Target, the glycine cleavage system H protein from Streptomyces: MVPSDLKYTKEHTWMREGGPEFRIGITEYGQEQLGDVVFVELPEVGRHVMAGEAVSVVESPSGQVRVQTPRSGVVTAVNSDLDNQPEWVNGDPYGEGWLFCIRPDRGAPAYGLIDAATYEELFG

Starting binder, a 117-residue nanobody (VHH): QVQLQESGGGLVEAGGSLRLSCLGSGLISSLKIVGWFRQAPGKEREFVASISTSTGSTNYADSVKGRFTISRDNAKNTVYLQMSSLKPEDTAVYYCAGPDEDDYAVWGQGTQVTVSS

The site spans the target's strand residues R47, H48, G52, E53, A54, R66, Q68 and R103, along with loop residues M50, A51, S72, D105 to P109, and Y111. At the start, the binder's CDR3 lies along M50 to A54, while its framework meets H48, R103 and the loop around P109. Numbering is sequential along each chain, with no antibody scheme applied. Every structure and outcome here is computed, and none is measured.

The first step is A97W, in the binder's CDR3, where alanine packs against the target's M50. Against this target, the mutation is a large predicted regression from the starting design. The variant has no reliable pose, probably because a bulky indole cannot fit where a methyl group sat.

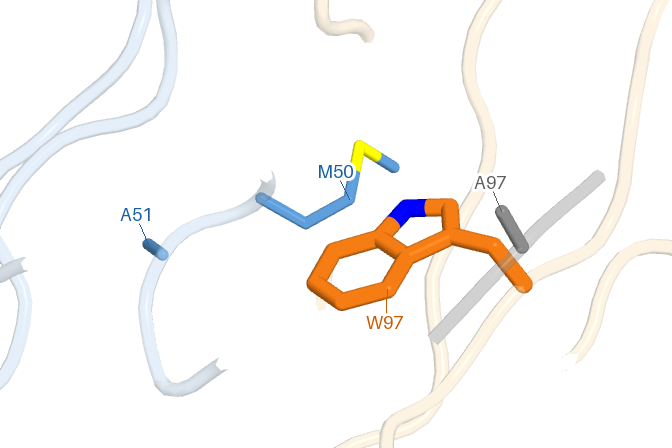
A97W beside the target's M50 and A51, with the old side chain gray, the new one orange and target residues blue. Each close-up shows one of several predicted models, with close polar atoms joined by dashes; some don't hold up in repeat predictions, and the text doesn't count them.

I33A and V34I come together in CDR1. I33 grazes the target's A51, and V34 has no steady contact. The pair is a predicted loss for binding. No dependable pose emerges. Trimming one side chain and enlarging its neighbor may unsettle CDR1, but their effects cannot be separated.

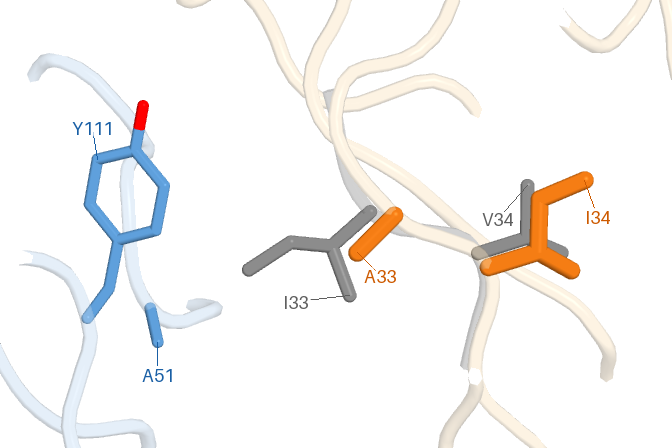
I33A and V34I with the target's A51 and Y111.

S50D changes a CDR2 serine that only brushes the target's P109. Relative to the starting design, predicted binding improves. D50 packs against the target's Y111 and hydrogen-bonds to it, and the binder's N59 also gains a hydrogen bond to Y111, while its K32 loses contact there. A carboxylate is a good acceptor for a tyrosine hydroxyl, which likely explains the gain. S50D is carried forward.

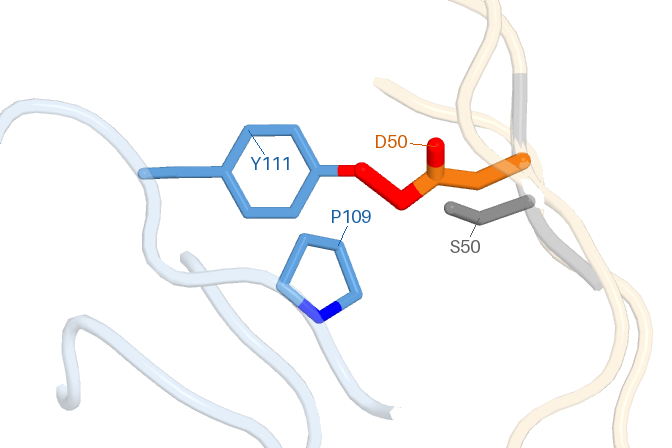
S50D with the target's P109 and Y111.

The next step pairs G98S with D103G in CDR3. G98 lightly touches the target's M50. D103 makes a backbone-to-backbone hydrogen bond with A54, packs on A54 and Q68, and hydrogen-bonds to Q68. The result is a large predicted regression from the best design so far, and the binder cannot be placed with confidence. Moving a glycine from one position to another may change the loop's preferred shape.

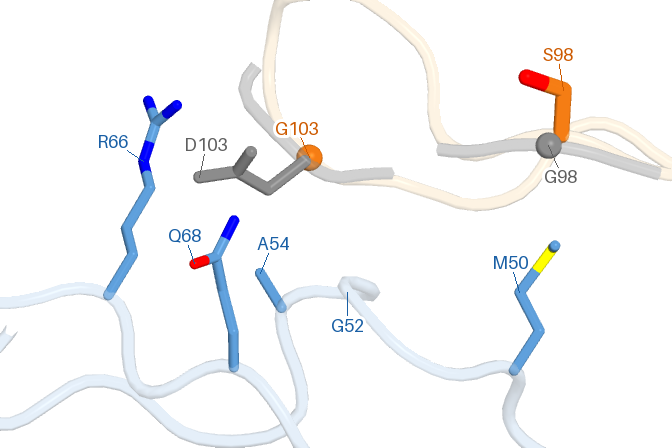
G98S and D103G with the target's M50, G52, A54, R66 and Q68.

D100L and D103S replace two CDR3 aspartates. D100 has no steady contact, whereas D103 holds the target's A54 and Q68. Together they are a predicted gain for binding. L100 makes no steady contact either, and S103 keeps the backbone bond to A54 but lets go of Q68. Elsewhere, the binder's I33 gains packing on M50, P99 gains packing on E53, and E46 forms a salt bridge with R106, while D102 loses its backbone hydrogen bond to R66. Less negative charge near the target's E53 may help, though neither mutation can be credited alone. Both are kept.

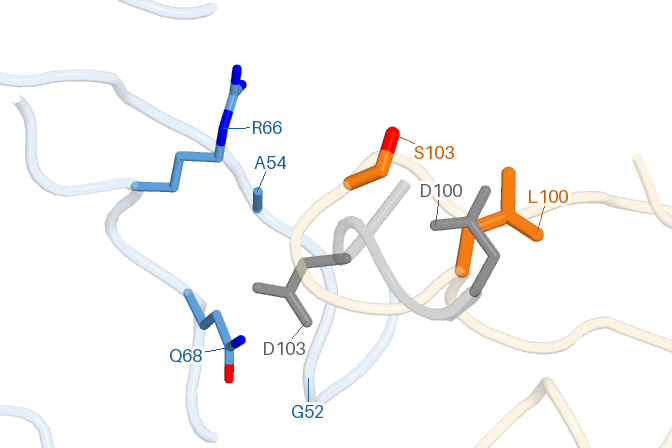
D100L and D103S with the target's G52, A54, R66 and Q68.

A97P alters an alanine that now only skims the target's M50. Compared with the best design so far, predicted binding deteriorates sharply. The model finds no convincing pose. Proline lacks a backbone NH and may distort the strand leading into CDR3.

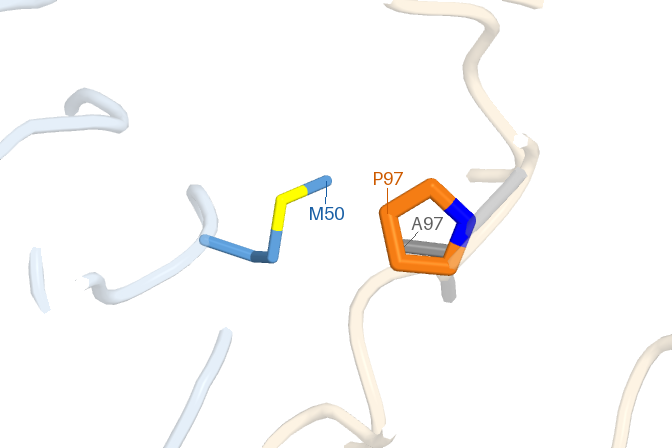
A97P beside the target's M50.

A105H changes a CDR3 alanine that packs on the target's E53 and hydrogen-bonds to it through the backbone. This is a large predicted regression. H105 hydrogen-bonds to the target's H48 and E53 and packs on H48, V49 and M50, but the binder's S103 loses its backbone bond to A54, and the salt bridge from E46 to R106 breaks. The larger side chain seems to win local contacts by pushing CDR3 out of position.

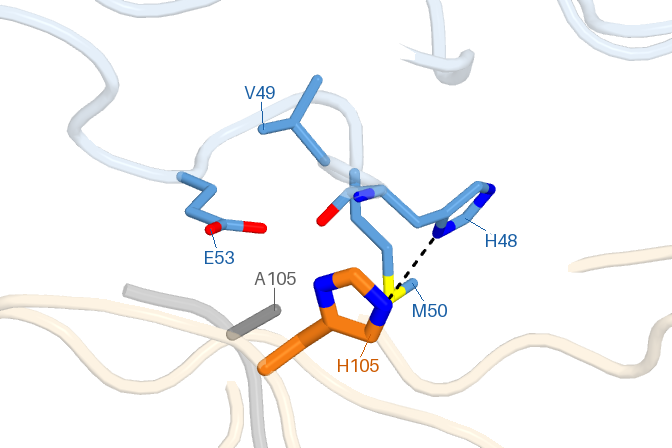
A105H with the target's H48, V49, M50 and E53.

N59L in CDR2 is combined with A105Q. N59 packs on the target's P109 and hydrogen-bonds to Y111, and A105 rests against E53. The combination is a heavy predicted loss for binding and leaves the pose uncertain. Crowding at 105 would agree with the histidine result, although the leucine may contribute.

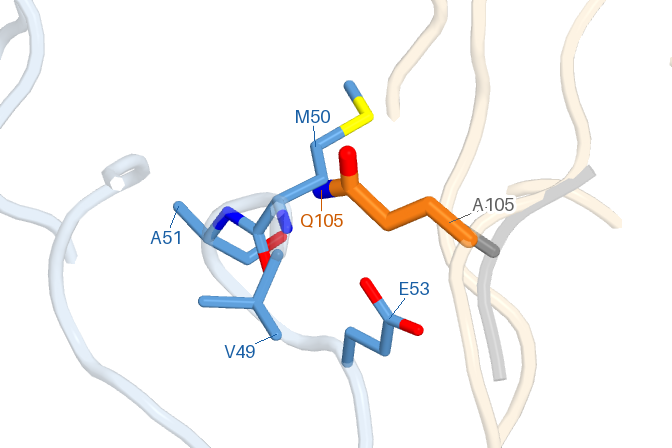
A105Q laid onto the earlier design's pose, with the target's V49, M50, A51 and E53.

I33E and P99T change a CDR1 isoleucine that packs on the target's M50 and Y111 and a CDR3 proline that packs on M50, G52 and E53. Predicted binding falls far below that of the best design so far. No trustworthy pose is found. Both mutations put polar groups near a methionine, and losing proline may also loosen CDR3.

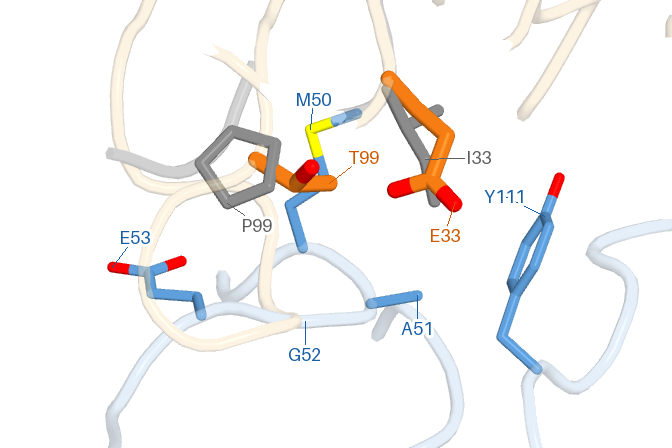
I33E and P99T laid onto the earlier design's pose, with the target's M50, A51, G52, E53 and Y111.

P99H changes that proline alone, at its seat on the target's M50, G52 and E53. It is a large predicted regression, with no settled pose. Proline's compact, rigid ring probably both shapes the loop and fits close to the target's backbone at G52, in a way histidine cannot.

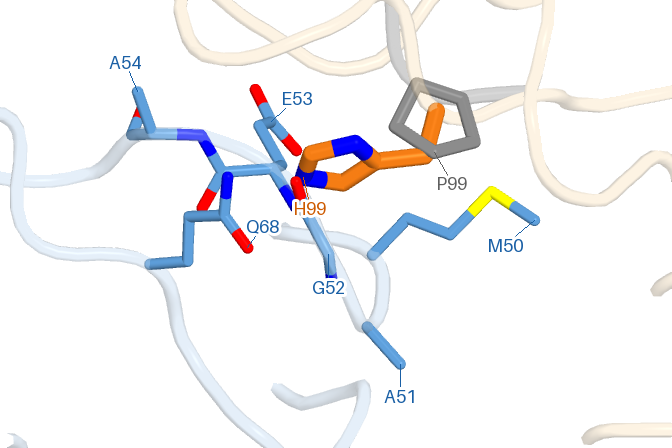
P99H laid onto the earlier design's pose, with the target's M50 to A54 and Q68.

P99Y is paired with S103E, changing the same proline and the serine whose backbone bonds to the target's A54. The pair is a large predicted loss for binding, and the binder's placement is unresolved. Tyrosine may be too big here, and glutamate returns negative charge to the neighborhood of the target's E53. Either could be responsible.

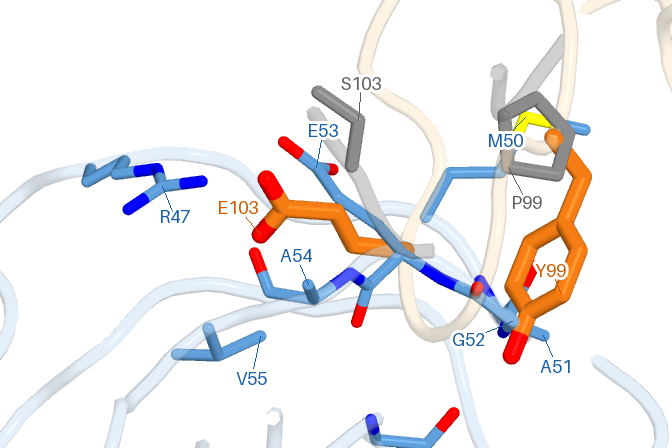
P99Y and S103E laid onto the earlier design's pose, with the target's R47, M50 to V55, and T69.

G98W replaces the CDR3 glycine at the edge of the target's M50. Relative to the best design so far, predicted binding deteriorates greatly. W98 still makes only slight contact with M50. The binder's A97 gains packing on M50 and its R45 forms a salt bridge with D105, but P99 comes away from G52 and E53. The added bulk appears to shift the proline while offering little itself.

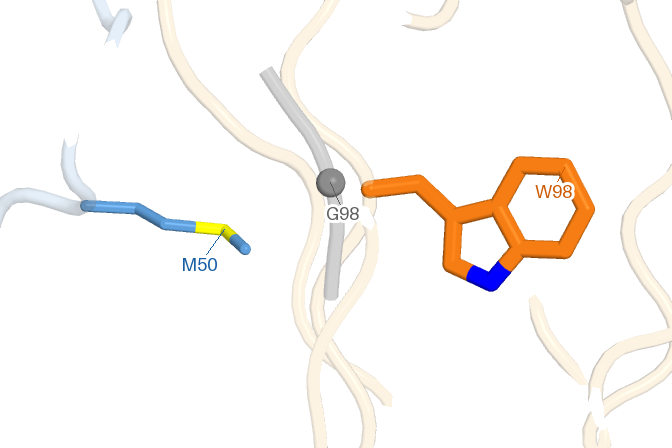
G98W beside the target's M50.

A97P returns with S103G, at positions that graze the target's M50 and bond to the backbone of A54, respectively. The outcome is a large predicted regression, without a credible pose. A97P did similar damage alone, so this step says little about glycine at 103.

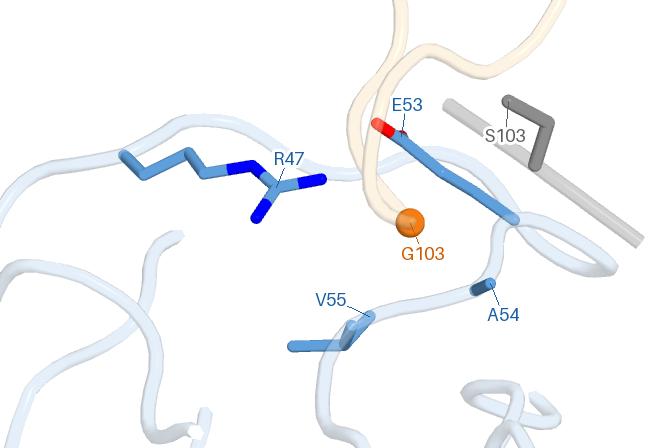
S103G laid onto the earlier design's pose, with the target's R47, E53, A54 and V55.

G35L and S103V change a CDR1 glycine that barely reaches the target's M50 and the serine paired with A54. They are a steep predicted loss for binding. L35 only brushes M50, S72 and Y111, and V103 loses the backbone bond to A54. The binder's W107 gains packing on M50, but I33 and F37 lose theirs, and R45 stops packing on H48. Leucine may take up room that M50 needs, and valine may disturb the backbone pairing.

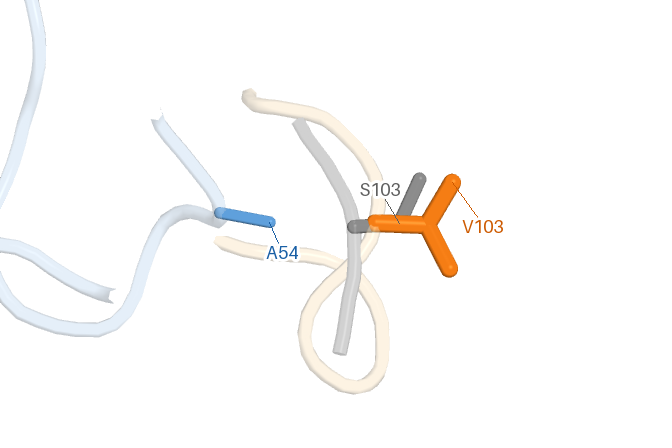
S103V beside the target's A54.

S103T adds a methyl group to the serine that bonds to the target's A54. Against the best design so far, predicted binding deteriorates. T103 keeps the backbone hydrogen bond, so the contacts do not explain the drop. A branched side chain may simply suit this part of the loop less well.

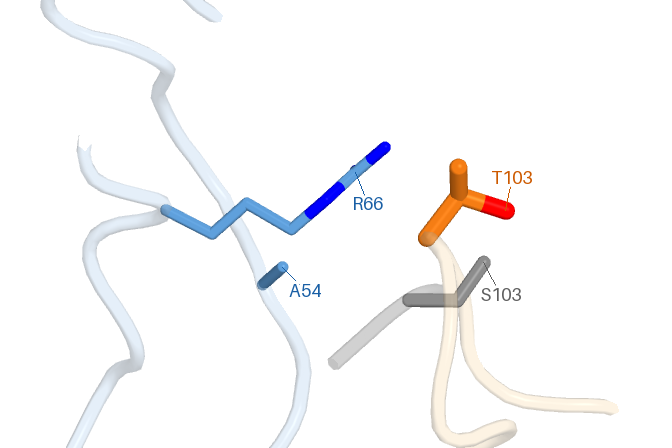
S103T with the target's A54 and R66.

A105Y puts an aromatic ring in place of the alanine that packs on the target's E53 and bonds to it through the backbone. This is a large predicted regression, and no pose stands out as reliable. Taken with histidine and glutamine, it suggests that 105 has little room for a larger side chain.

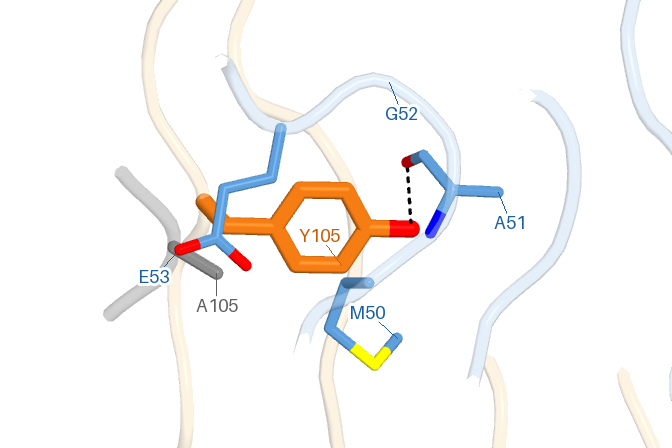
A105Y with the target's M50, A51, G52 and E53.

N59A shortens the CDR2 asparagine that packs on the target's P109 and hydrogen-bonds to Y111. The mutation is a predicted gain for binding. A59 still packs on P109 but gives up the hydrogen bond. The binder's D50 gains packing on P109, F47 on D105, and I33 on A51, while F37 leaves S72 and E46 loses its salt bridge with R106. A smaller side chain probably lets the target's loop settle closer, with D50 still serving Y111. N59A is carried forward.

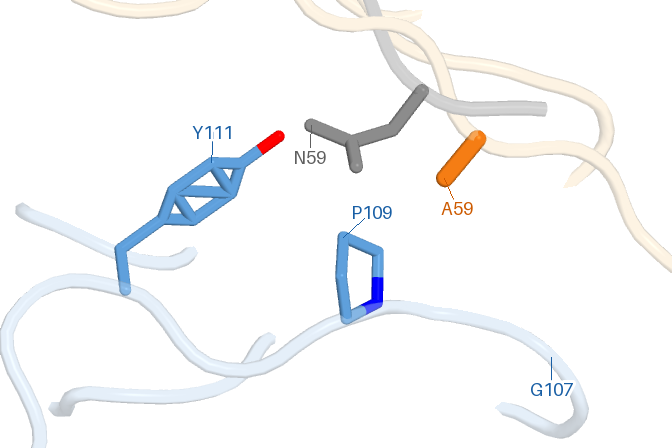
N59A with the target's G107, P109 and Y111.

A59Y and Y104K change the alanine on the target's P109 and a CDR3 tyrosine that lightly touches R47 and E53. Relative to the best design so far, predicted binding deteriorates sharply. Y59 still packs on P109, and K104 packs on R47. The binder's F47 gains a backbone hydrogen bond with R106 but leaves D105, F37 trades H48 for S72, and I33 loses A51. Bulk at 59 may displace the loop, and lysine sets a positive charge beside an arginine, but neither effect is isolated.

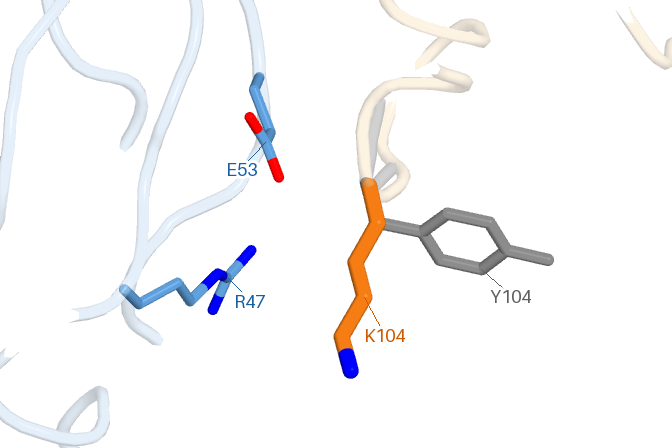
Y104K with the target's R47 and E53.

The best design overall carries S50D, N59A, D100L and D103S. Its predicted binding is far better than that of the start, and its interface is modelled with confidence.

Final design: QVQLQESGGGLVEAGGSLRLSCLGSGLISSLKIVGWFRQAPGKEREFVADISTSTGSTAYADSVKGRFTISRDNAKNTVYLQMSSLKPEDTAVYYCAGPLEDSYAVWGQGTQVTVSS

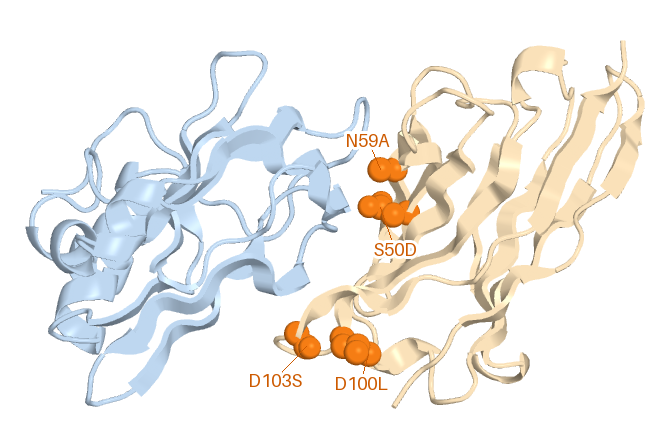
The whole final complex, with the target pale blue, the binder pale orange, and side chains that differ from the start as orange spheres.

Against this target, the predictions favor a compact CDR3 lying close along M50 to A54. The binder's P99 covers M50, G52 and E53, A105 packs on M50 and E53, and S103 pairs with the backbone of A54, where serine is preferred to threonine. Around the target's P109 and Y111, they favor a hydrogen-bond acceptor such as aspartate at binder position 50, a small residue at 59, and the hydrophobic I33. L100 is retained, but its own contribution is unknown.

The framework supplies the rest, though its positions are never varied: F37, R45 and W107 meet the target's H48, F47 lies on the loop from D105 to P109, and E44 forms a salt bridge with R103. The predictions argue against bulky side chains at binder positions 97, 98 and 105, proline at 97, and replacing P99. They also disfavor new side-chain contacts that come at the cost of the backbone bond to the target's A54.